The target is a Clp R domain-containing protein from Chloroflexota, and the sequence here may be just one domain of it.

Target sequence: MSSSFNELYSNILNAVFLDRARQQLEQGVDGLACADAYADQGKPDFTLAHLLLADAPEELKRDILARSYERRAELTDERAEAFDQQFHRPFPLVKLEAQKDRMSAQQVRQGKRIRRGAKSLTMN

The starting design is a 78-residue minibinder: MLSRKEVIKEIFDLYEEFYEENPNIKPINFYELMNWIDNGPEKKVVDKLIKKFEEKEKKYPKEAKEMIKKLKELKKRI

Structure prediction before any mutation:
């Protein structure tokens, strides 16, 4: 029996993101639509917070979460390229972070736990 | 005195050097660092980094102290 979405991913999220998602839901926000929008912005922590609270098919939740990591990897590669051009040297650590996000997306699409090195942000 | 562009480069140079020498120490979430840089100012970003390495000093005293020294030297040039 595979672990549920919440069993797999609830422990990687800083609780402040869940608190914010609950407040948004109380204000009448469509949580699943929010998760989808945050995924397009490459914001996995906000995406995951809404997915943990949503009543939606597991496969849809995995797809949305994986897309959030894929989008963040894309934006991070763009930043690495911009830095390379601006500073005339490669930034391998920035590229490594993008690759870590791609690995996280891959694990999510396979229904697996995200590897330890993926950490949620603290909200400002 | 360093410009914002030069400070950002120095921060990444120091961070990458630390990571290469100490791959088992994870001082800060990368996306948290990027958020700090995006929201500036540069002196505040360096202060936040110093604080993060101070939190690591209990477990990694030699490594954290070396990085804190380098960050303080960078701050003097801002």
């Amino acid at each position: 029996m595979s672990s549920s979405f919440n069993e797999l991913y609830s422990n990687i999220l800083n609780a402040v993101f869940l608190d914010r998602a609950r407040q948004q839901l109380e204000q009448g926000v469509d949580g699943l639509a929010c998760a989808d929008a945050y995924a397009d912005q490459g914001k996995p922590d906000f995406t995951l917070a809404h997915l943990l609270l949503a009543d939606a098919p597991e496969e849809l939740k995995r797809d949305i979460l994986a897309r959030s990591y894929e989008r963040r990897a894309e934006l991070t590669d763009e930043r690495a390229e911009a830095f390379d051009q601006q500073f005339h040297r490669p930034f391998p650590l920035v590229k490594l972070e993008a690759q870590k996000d791609r690995m996280s997306a891959q694990q999510v699409r396979q229904g697996k736990r995200i590897r330890r090195g993926a950490k949620s942000l603290t909200m400002n | 005195m360093l410009s914002r562009k030069e400070v950002i480069k120095e921060i990444f140079d120091l961070y990458e050097e630390f990571y290469e020498e100490n791959p088992n120490i994870k001082p800060i979430n990368f996306y948290e660092l990027m958020n700090w840089i995006d929201n500036g100012p540069e002196k505040k970003v360096v202060d936040k980094l110093i604080k993060k390495f101070e939190e690591k000093e209990k477990k990694y005293p030699k490594e954290a102290k070396e990085m804190i020294k380098k960050l303080k030297e960078l701050k003097k040039r801002i």

The site combines the target's hydrophobic F83, F87, F91, L93 and V94 with charged and polar residues such as R72, T76, R79, R89, E97 and D101, and a loop running through L121 and T122. The binder faces it with helices 1 and 2. Every structure and binding outcome below is computed, and none is measured. Each mutant is made from, and compared with, the working design, meaning the best one so far. Mutations always refer to the binder.

## Mutant 1: Y15F/E16Y

Q: On helix 1, Y15 and E16 both lie against the target's L93, and E16 forms a salt bridge with its R89. Is Y15F/E16Y predicted to help or hurt?

A: It hurts badly. No reliable binding arrangement emerges, so there are no new contacts to read. Position 16 may be a poor place for an aromatic ring, though Y15F could share the blame.

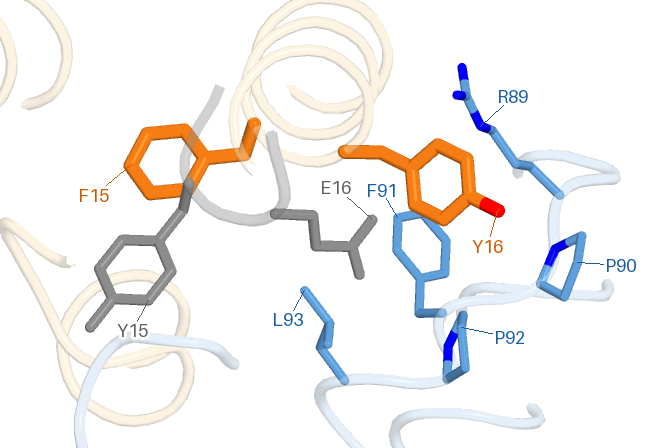
Y15F/E16Y beside the target's R89, F91 and L93, with old side chains in gray, new ones in orange and target residues in blue. In every panel, a dashed line is a polar contact in that particular model; the discussion ignores those that don't recur across predictions.

## Mutant 2: K9N/D38F

Q: K9 on helix 1 rests on the target's F87, near the like charge of R89, while D38 on helix 2 pairs with the target's R79. Is K9N/D38F a predicted gain of affinity?

A: No, predicted affinity falls sharply, and the binder finds no convincing placement. Asparagine has less chain to lay against a ring, and phenylalanine cannot form a salt bridge. Either loss could matter.

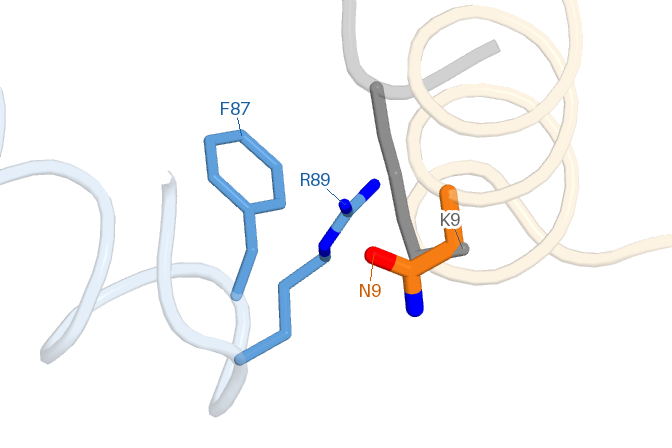
K9N with the target's F87 and R89.

## Mutant 3: I8Y/D13L

Q: On helix 1, I8 grazes the target's F83 and F87, and D13 forms a salt bridge with its R89. Does I8Y/D13L raise, lower or preserve predicted binding?

A: It lowers it, and the modelled complex is uncertain. Leucine removes a charge partner for R89, and tyrosine may crowd the two target rings, but these effects cannot be separated.

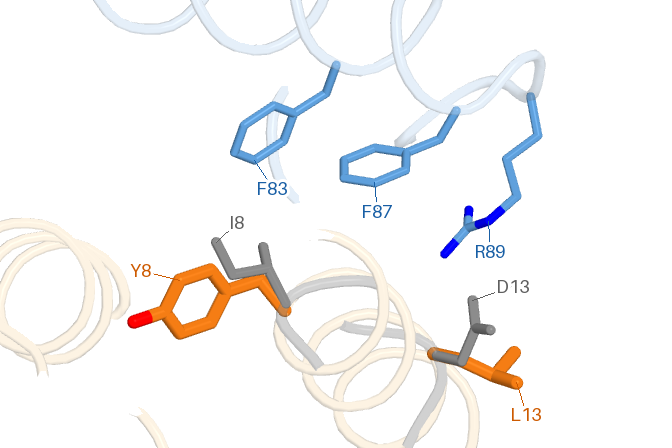
I8Y/D13L laid onto the earlier design's pose, near the target's F83, F87 and R89.

## Mutant 4: Y31H/M34F

Q: On helix 2, Y31 contacts the target's R72, T76, E97, D101 and L121, with hydrogen bonds to T76, D101 and the E97 backbone. M34 leans on the target's R79. Gain, loss or no change in predicted binding from Y31H/M34F?

A: Gain. H31 hydrogen-bonds to R72 and D101 and sits against T76. F34 keeps R79 and reaches V94, while the binder's F30 picks up the target's L93. Histidine can both donate and accept hydrogen bonds, which probably suits this mixed-charge patch, and phenylalanine may fill the neighboring space better. Both mutations enter the working design.

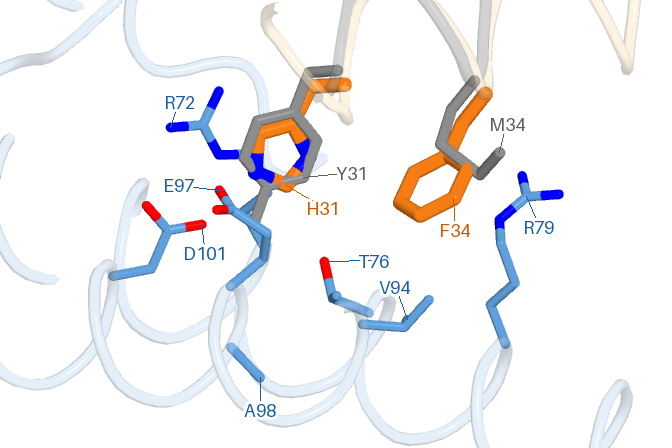
Y31H/M34F among the target's R72, T76, R79, V94 and D101.

## Mutant 5: I8G/Y15F/F34R

Q: I8 now contacts the target's F87, Y15 brushes L93, and F34 lies against R79 and V94. Is I8G/Y15F/F34R expected to bind more tightly or more loosely than the working design?

A: Far more loosely, with no dependable model of the complex. Arginine would put a positive charge beside the target's R79, and glycine both removes a side chain and tends to weaken helices. Any of the three mutations may contribute.

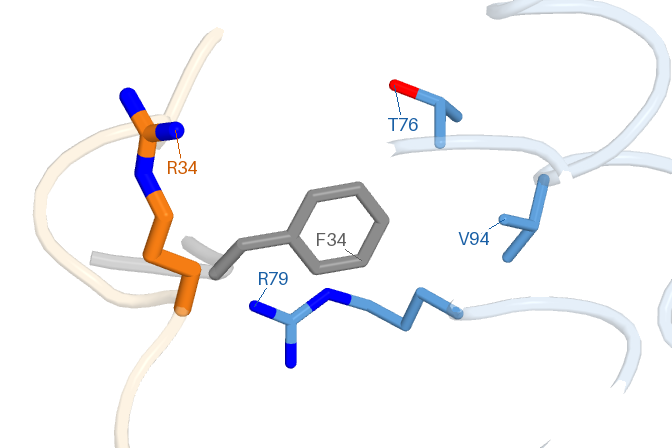
F34R laid onto the earlier design's pose, near the target's T76, R79 and V94.

## Mutant 6: N24D/H31Q/F34M

Q: The binder's loop residue N24 has no lasting target contact. H31 hydrogen-bonds to the target's R72 and D101, and F34 touches R79 and V94. Should N24D/H31Q/F34M help or hurt predicted binding?

A: It hurts, and the binder shifts. Q31 bonds to D101 but loses the R72 hydrogen bond and the T76 contact. M34 misses V94, the binder's Y19 leaves L93, and D24 stays unengaged. The two flexible replacements may seat helix 2 less well than the rings do.

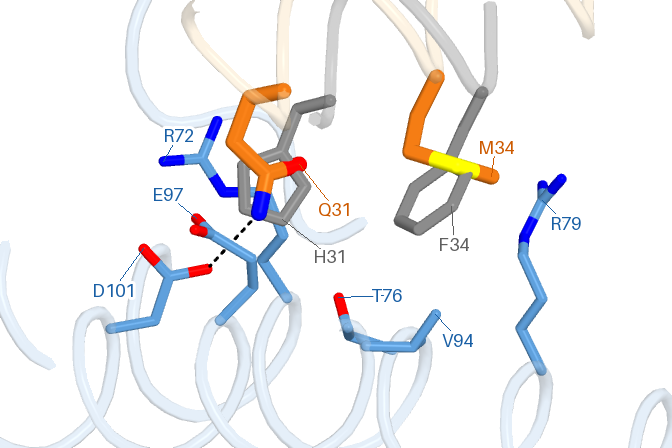
H31Q/F34M with the target's R72, T76, R79, V94 and D101.

## Mutant 7: K5S/N39Q/K52L

Q: K5 on helix 1 lies along the target's Q86 and F87 and hydrogen-bonds to the Q86 backbone. N39 on helix 2 and K52 on helix 3 make no regular target contact. Is K5S/N39Q/K52L expected to improve affinity?

A: No, it reduces predicted affinity. S5 hydrogen-bonds to Q86 and touches F87, but no longer packs along Q86. Q39 only skims the target's N124, and L52 stays off the interface. Losing lysine's long chain at position 5 is a plausible cause, though not an isolated one.

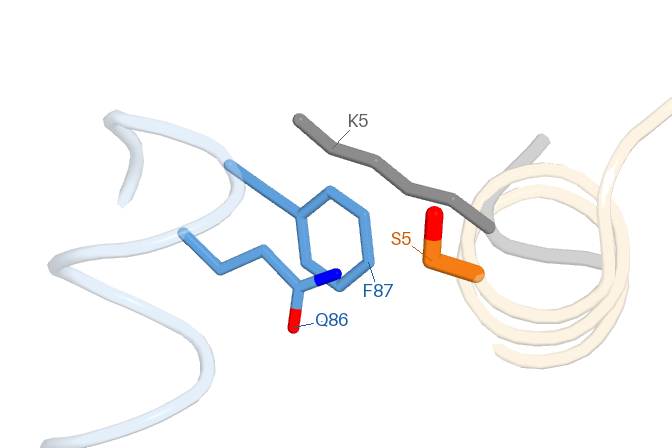
K5S beside the target's Q86 and F87.

## Mutant 8: K5F/P27S/F34L

Q: K5 engages the target's Q86 and F87, F34 meets R79 and V94, and the binder's loop residue P27 has no stable contact. Does K5F/P27S/F34L raise, lower or preserve modelled binding?

A: It lowers it greatly, leaving the binder's position unresolved. F5 has no side-chain hydrogen-bond donor, L34 lacks a flat ring, and serine may loosen the loop. Which matters most is unclear.

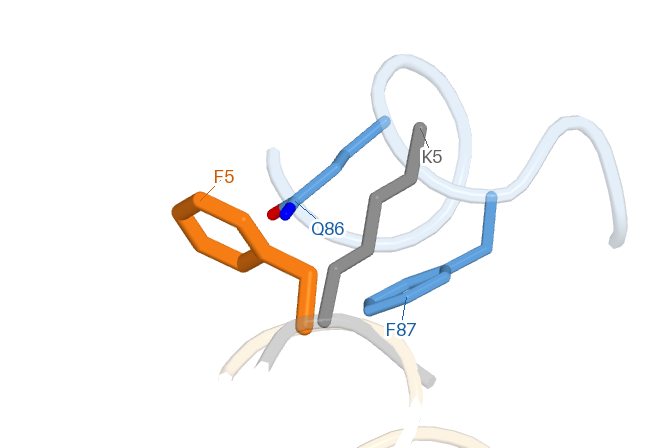
K5F beside the target's Q86 and F87.

## Mutant 9: H31Q/N39S

Q: H31 bonds to the target's R72 and D101 and touches T76, while N39 is unengaged. Is the prediction for H31Q/N39S a gain, a loss or no change?

A: A large loss. The binder moves, and Q31 merely rests against R72 without those hydrogen bonds. S39 makes no steady contact. Both mutants carrying H31Q shift and fare worse, which suggests that histidine helps fix the binder's position.

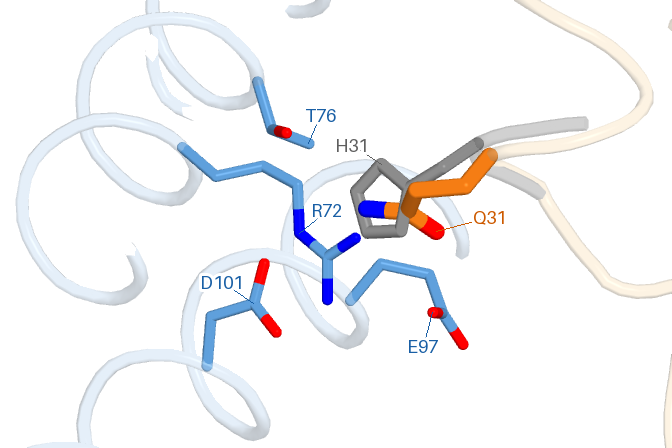
H31Q with the target's R72, T76, E97 and D101.

## Mutant 10: F12L/E32Q

Q: F12 on helix 1 sits against the target's F83 and F91. E32 on helix 2 has no persistent contact in the working design. Is F12L/E32Q predicted to bind more tightly or more loosely?

A: Much more tightly. L12 touches F87 as well as F83 and F91. Q32 lies against the target's L121 and hydrogen-bonds to T122, including its backbone, and the binder's F34 now reaches F83. The smaller leucine may nestle better among the rings, while glutamine's amide offers a donor that glutamate lacks. Both are carried forward, and share the credit.

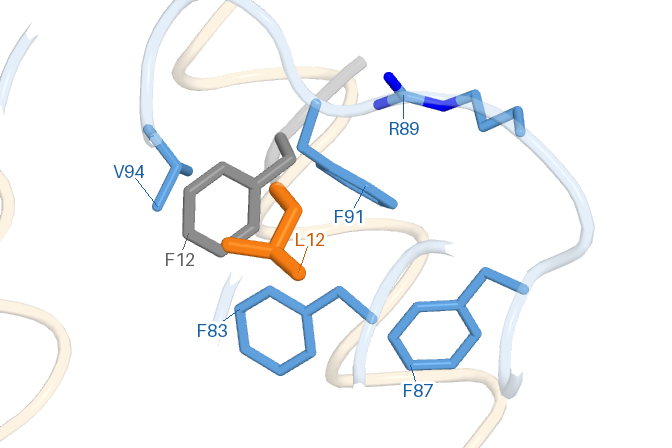
F12L among the target's F83, F87 and F91.

## Mutant 11: E16F/K26W

Q: E16 pairs with the target's R89 and touches L93, and the binder's loop residue K26 just reaches the target's K119. Does E16F/K26W help or hurt in the prediction?

A: It hurts greatly. F16 contacts F91, L93 and V94 but gives up the salt bridge, and W26 finds no steady partner. H31 loses its bond to D101, and Q32 loses L121 and the T122 backbone. As with E16Y, a ring here accompanies a loss, perhaps because its bulk disturbs how the binder sits.

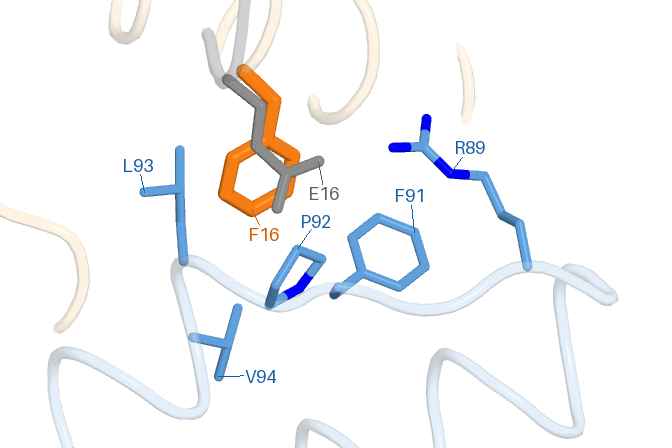
E16F near the target's R89, F91, L93 and V94.

## Mutant 12: Y15L/F30Y/N35Q

Q: Y15 now has no steady target contact. On helix 2, F30 covers the target's L93, V94 and E97, and N35 grazes its M123. Is Y15L/F30Y/N35Q a computed gain of affinity?

A: Yes, predicted affinity improves. Q35 hydrogen-bonds to the target's T122 backbone, probably helped by its extra length. Y30 keeps the same partners, and L15 lightly touches L93. The binder's I8 gains F83, and E16 trades its R89 salt bridge for contact with P92 and a hydrogen bond to the L93 backbone, so that bridge appears dispensable. All three mutations join the working design, with none singled out as the cause.

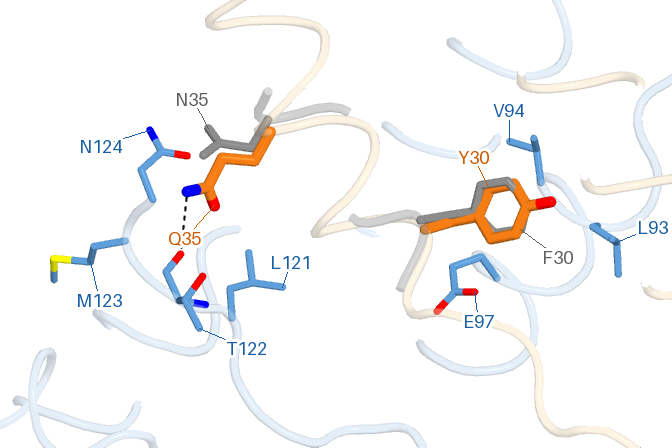
F30Y/N35Q with the target's L93, V94, E97, T122 and M123.

## Mutant 13: D13E/G40E/E42M

Q: D13 forms a salt bridge with the target's R89. The binder's G40, in a loop, and E42, on helix 3, have no regular target contact. Does D13E/G40E/E42M raise, lower or preserve expected binding?

A: It roughly preserves it. E13 keeps the bridge and adds packing against R89 and F91, while E40 and M42 remain unengaged. H31 loses its R72 hydrogen bond and its packing against E97 and D101, which may offset the addition. The working design is unchanged.

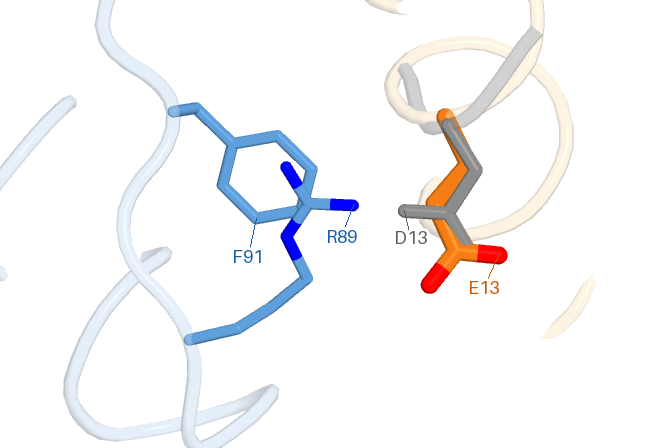
D13E with the target's R89 and F91.

## Mutant 14: D13E/G40E

Q: The same mutations at the R89 partner D13 and the unengaged G40 now come without E42M. Predicted gain, loss or no change from D13E/G40E?

A: Essentially no change. E13 again bridges to R89 and touches F91, and E40 has no steady contact. E16 slips off the target's P92, and H31 packs less against E97 and D101. E42M evidently makes little difference, and the working design stays.

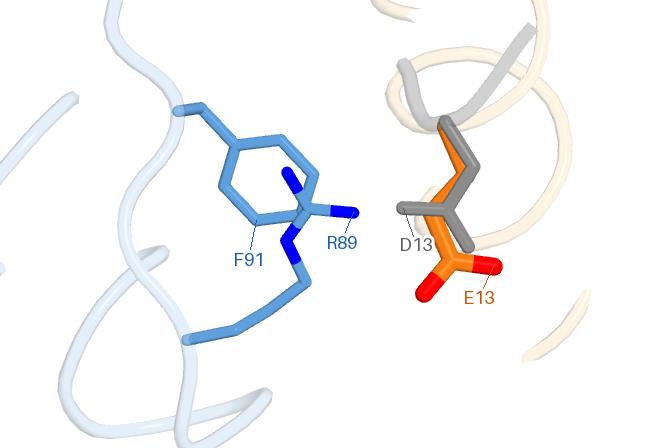
D13E beside the target's R89 and F91.

## Mutant 15: D13E/K51E

Q: D13 pairs with the target's R89, and K51 on helix 3 has no lasting target contact. Is D13E/K51E modelled to bind more tightly or more loosely?

A: Neither; it binds about as well in the prediction and is not adopted. E13 repeats its contacts and E51 stays clear, while H31 loses L121 and Q35 loses its T122 backbone bond. Across the D13E mutants, either acidic side chain seems to serve R89.

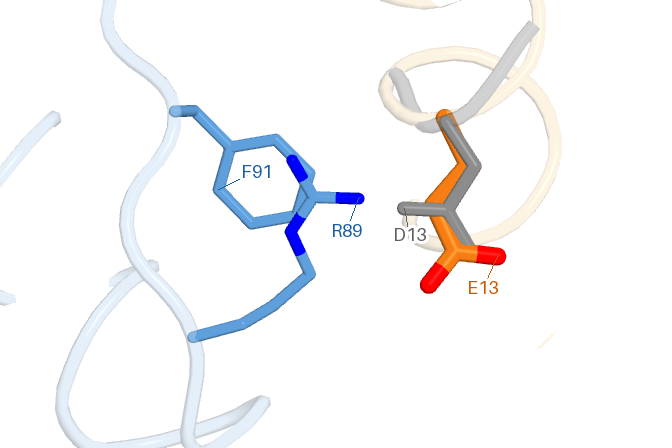
D13E next to the target's R89 and F91.

## Mutant 16: K9I/P27E

Q: K9 rests on the target's F87, and P27 is unengaged in its binder loop. Is K9I/P27E expected to help or hurt?

A: It hurts severely, and the binder shifts. I9 touches F87 and F91. E27 forms a salt bridge with the target's K100 but also approaches its negatively charged E97. E16 regains R89 while losing F91, P92 and the L93 backbone bond. Charge repulsion, loss of proline's rigidity or replacement of lysine could each outweigh the new contacts.

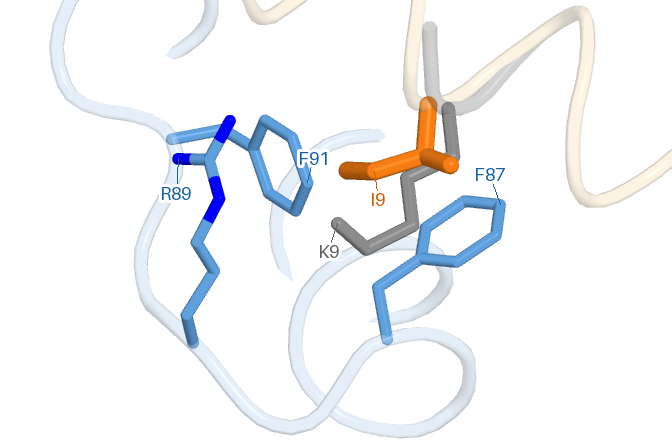
K9I near the target's F87, R89 and F91.

## What this target wants

The best design overall is mutant 12, which carries F12L/Y15L/F30Y/Y31H/E32Q/M34F/N35Q. It is predicted to bind far better than the start, with a confidently modelled interface.

Final sequence: MLSRKEVIKEILDLLEEFYEENPNIKPINYHQLFQWIDNGPEKKVVDKLIKKFEEKEKKYPKEAKEMIKKLKELKKRI

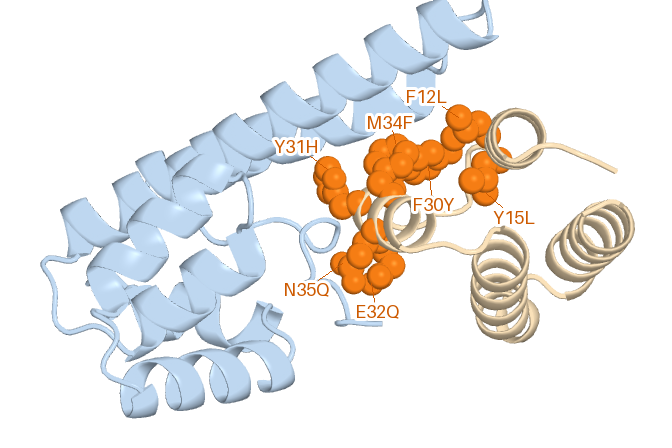
The whole final complex, with the target in pale blue, the binder in pale orange and side chains that differ from the start as orange spheres.

On helix 1, the predictions favor aliphatic side chains against the target's F83, F87 and F91, supplied by I8 and L12, with the long chains of K5 and K9 lying on F87. Position 13 suits either acid, facing R89. E16 bonds to the backbone of the target's L93, and Y19 covers that residue.

On helix 2, they favor an aromatic ring at 30 over the target's L93 and V94, histidine at 31 between R72 and D101, and phenylalanine at 34 against R79, F83 and V94. Glutamines at 32 and 35 hydrogen-bond to the target's T122, and D38 pairs with R79.

The predictions disfavor mutants with aromatic rings at 16, glutamine at 31, replacements for K5, I8, K9, P27 or F34, or no acid at 13 or 38. These mutations all come in combinations, so individual blame remains uncertain. Added contacts at one position bring no predicted benefit here when hydrogen bonds elsewhere are lost.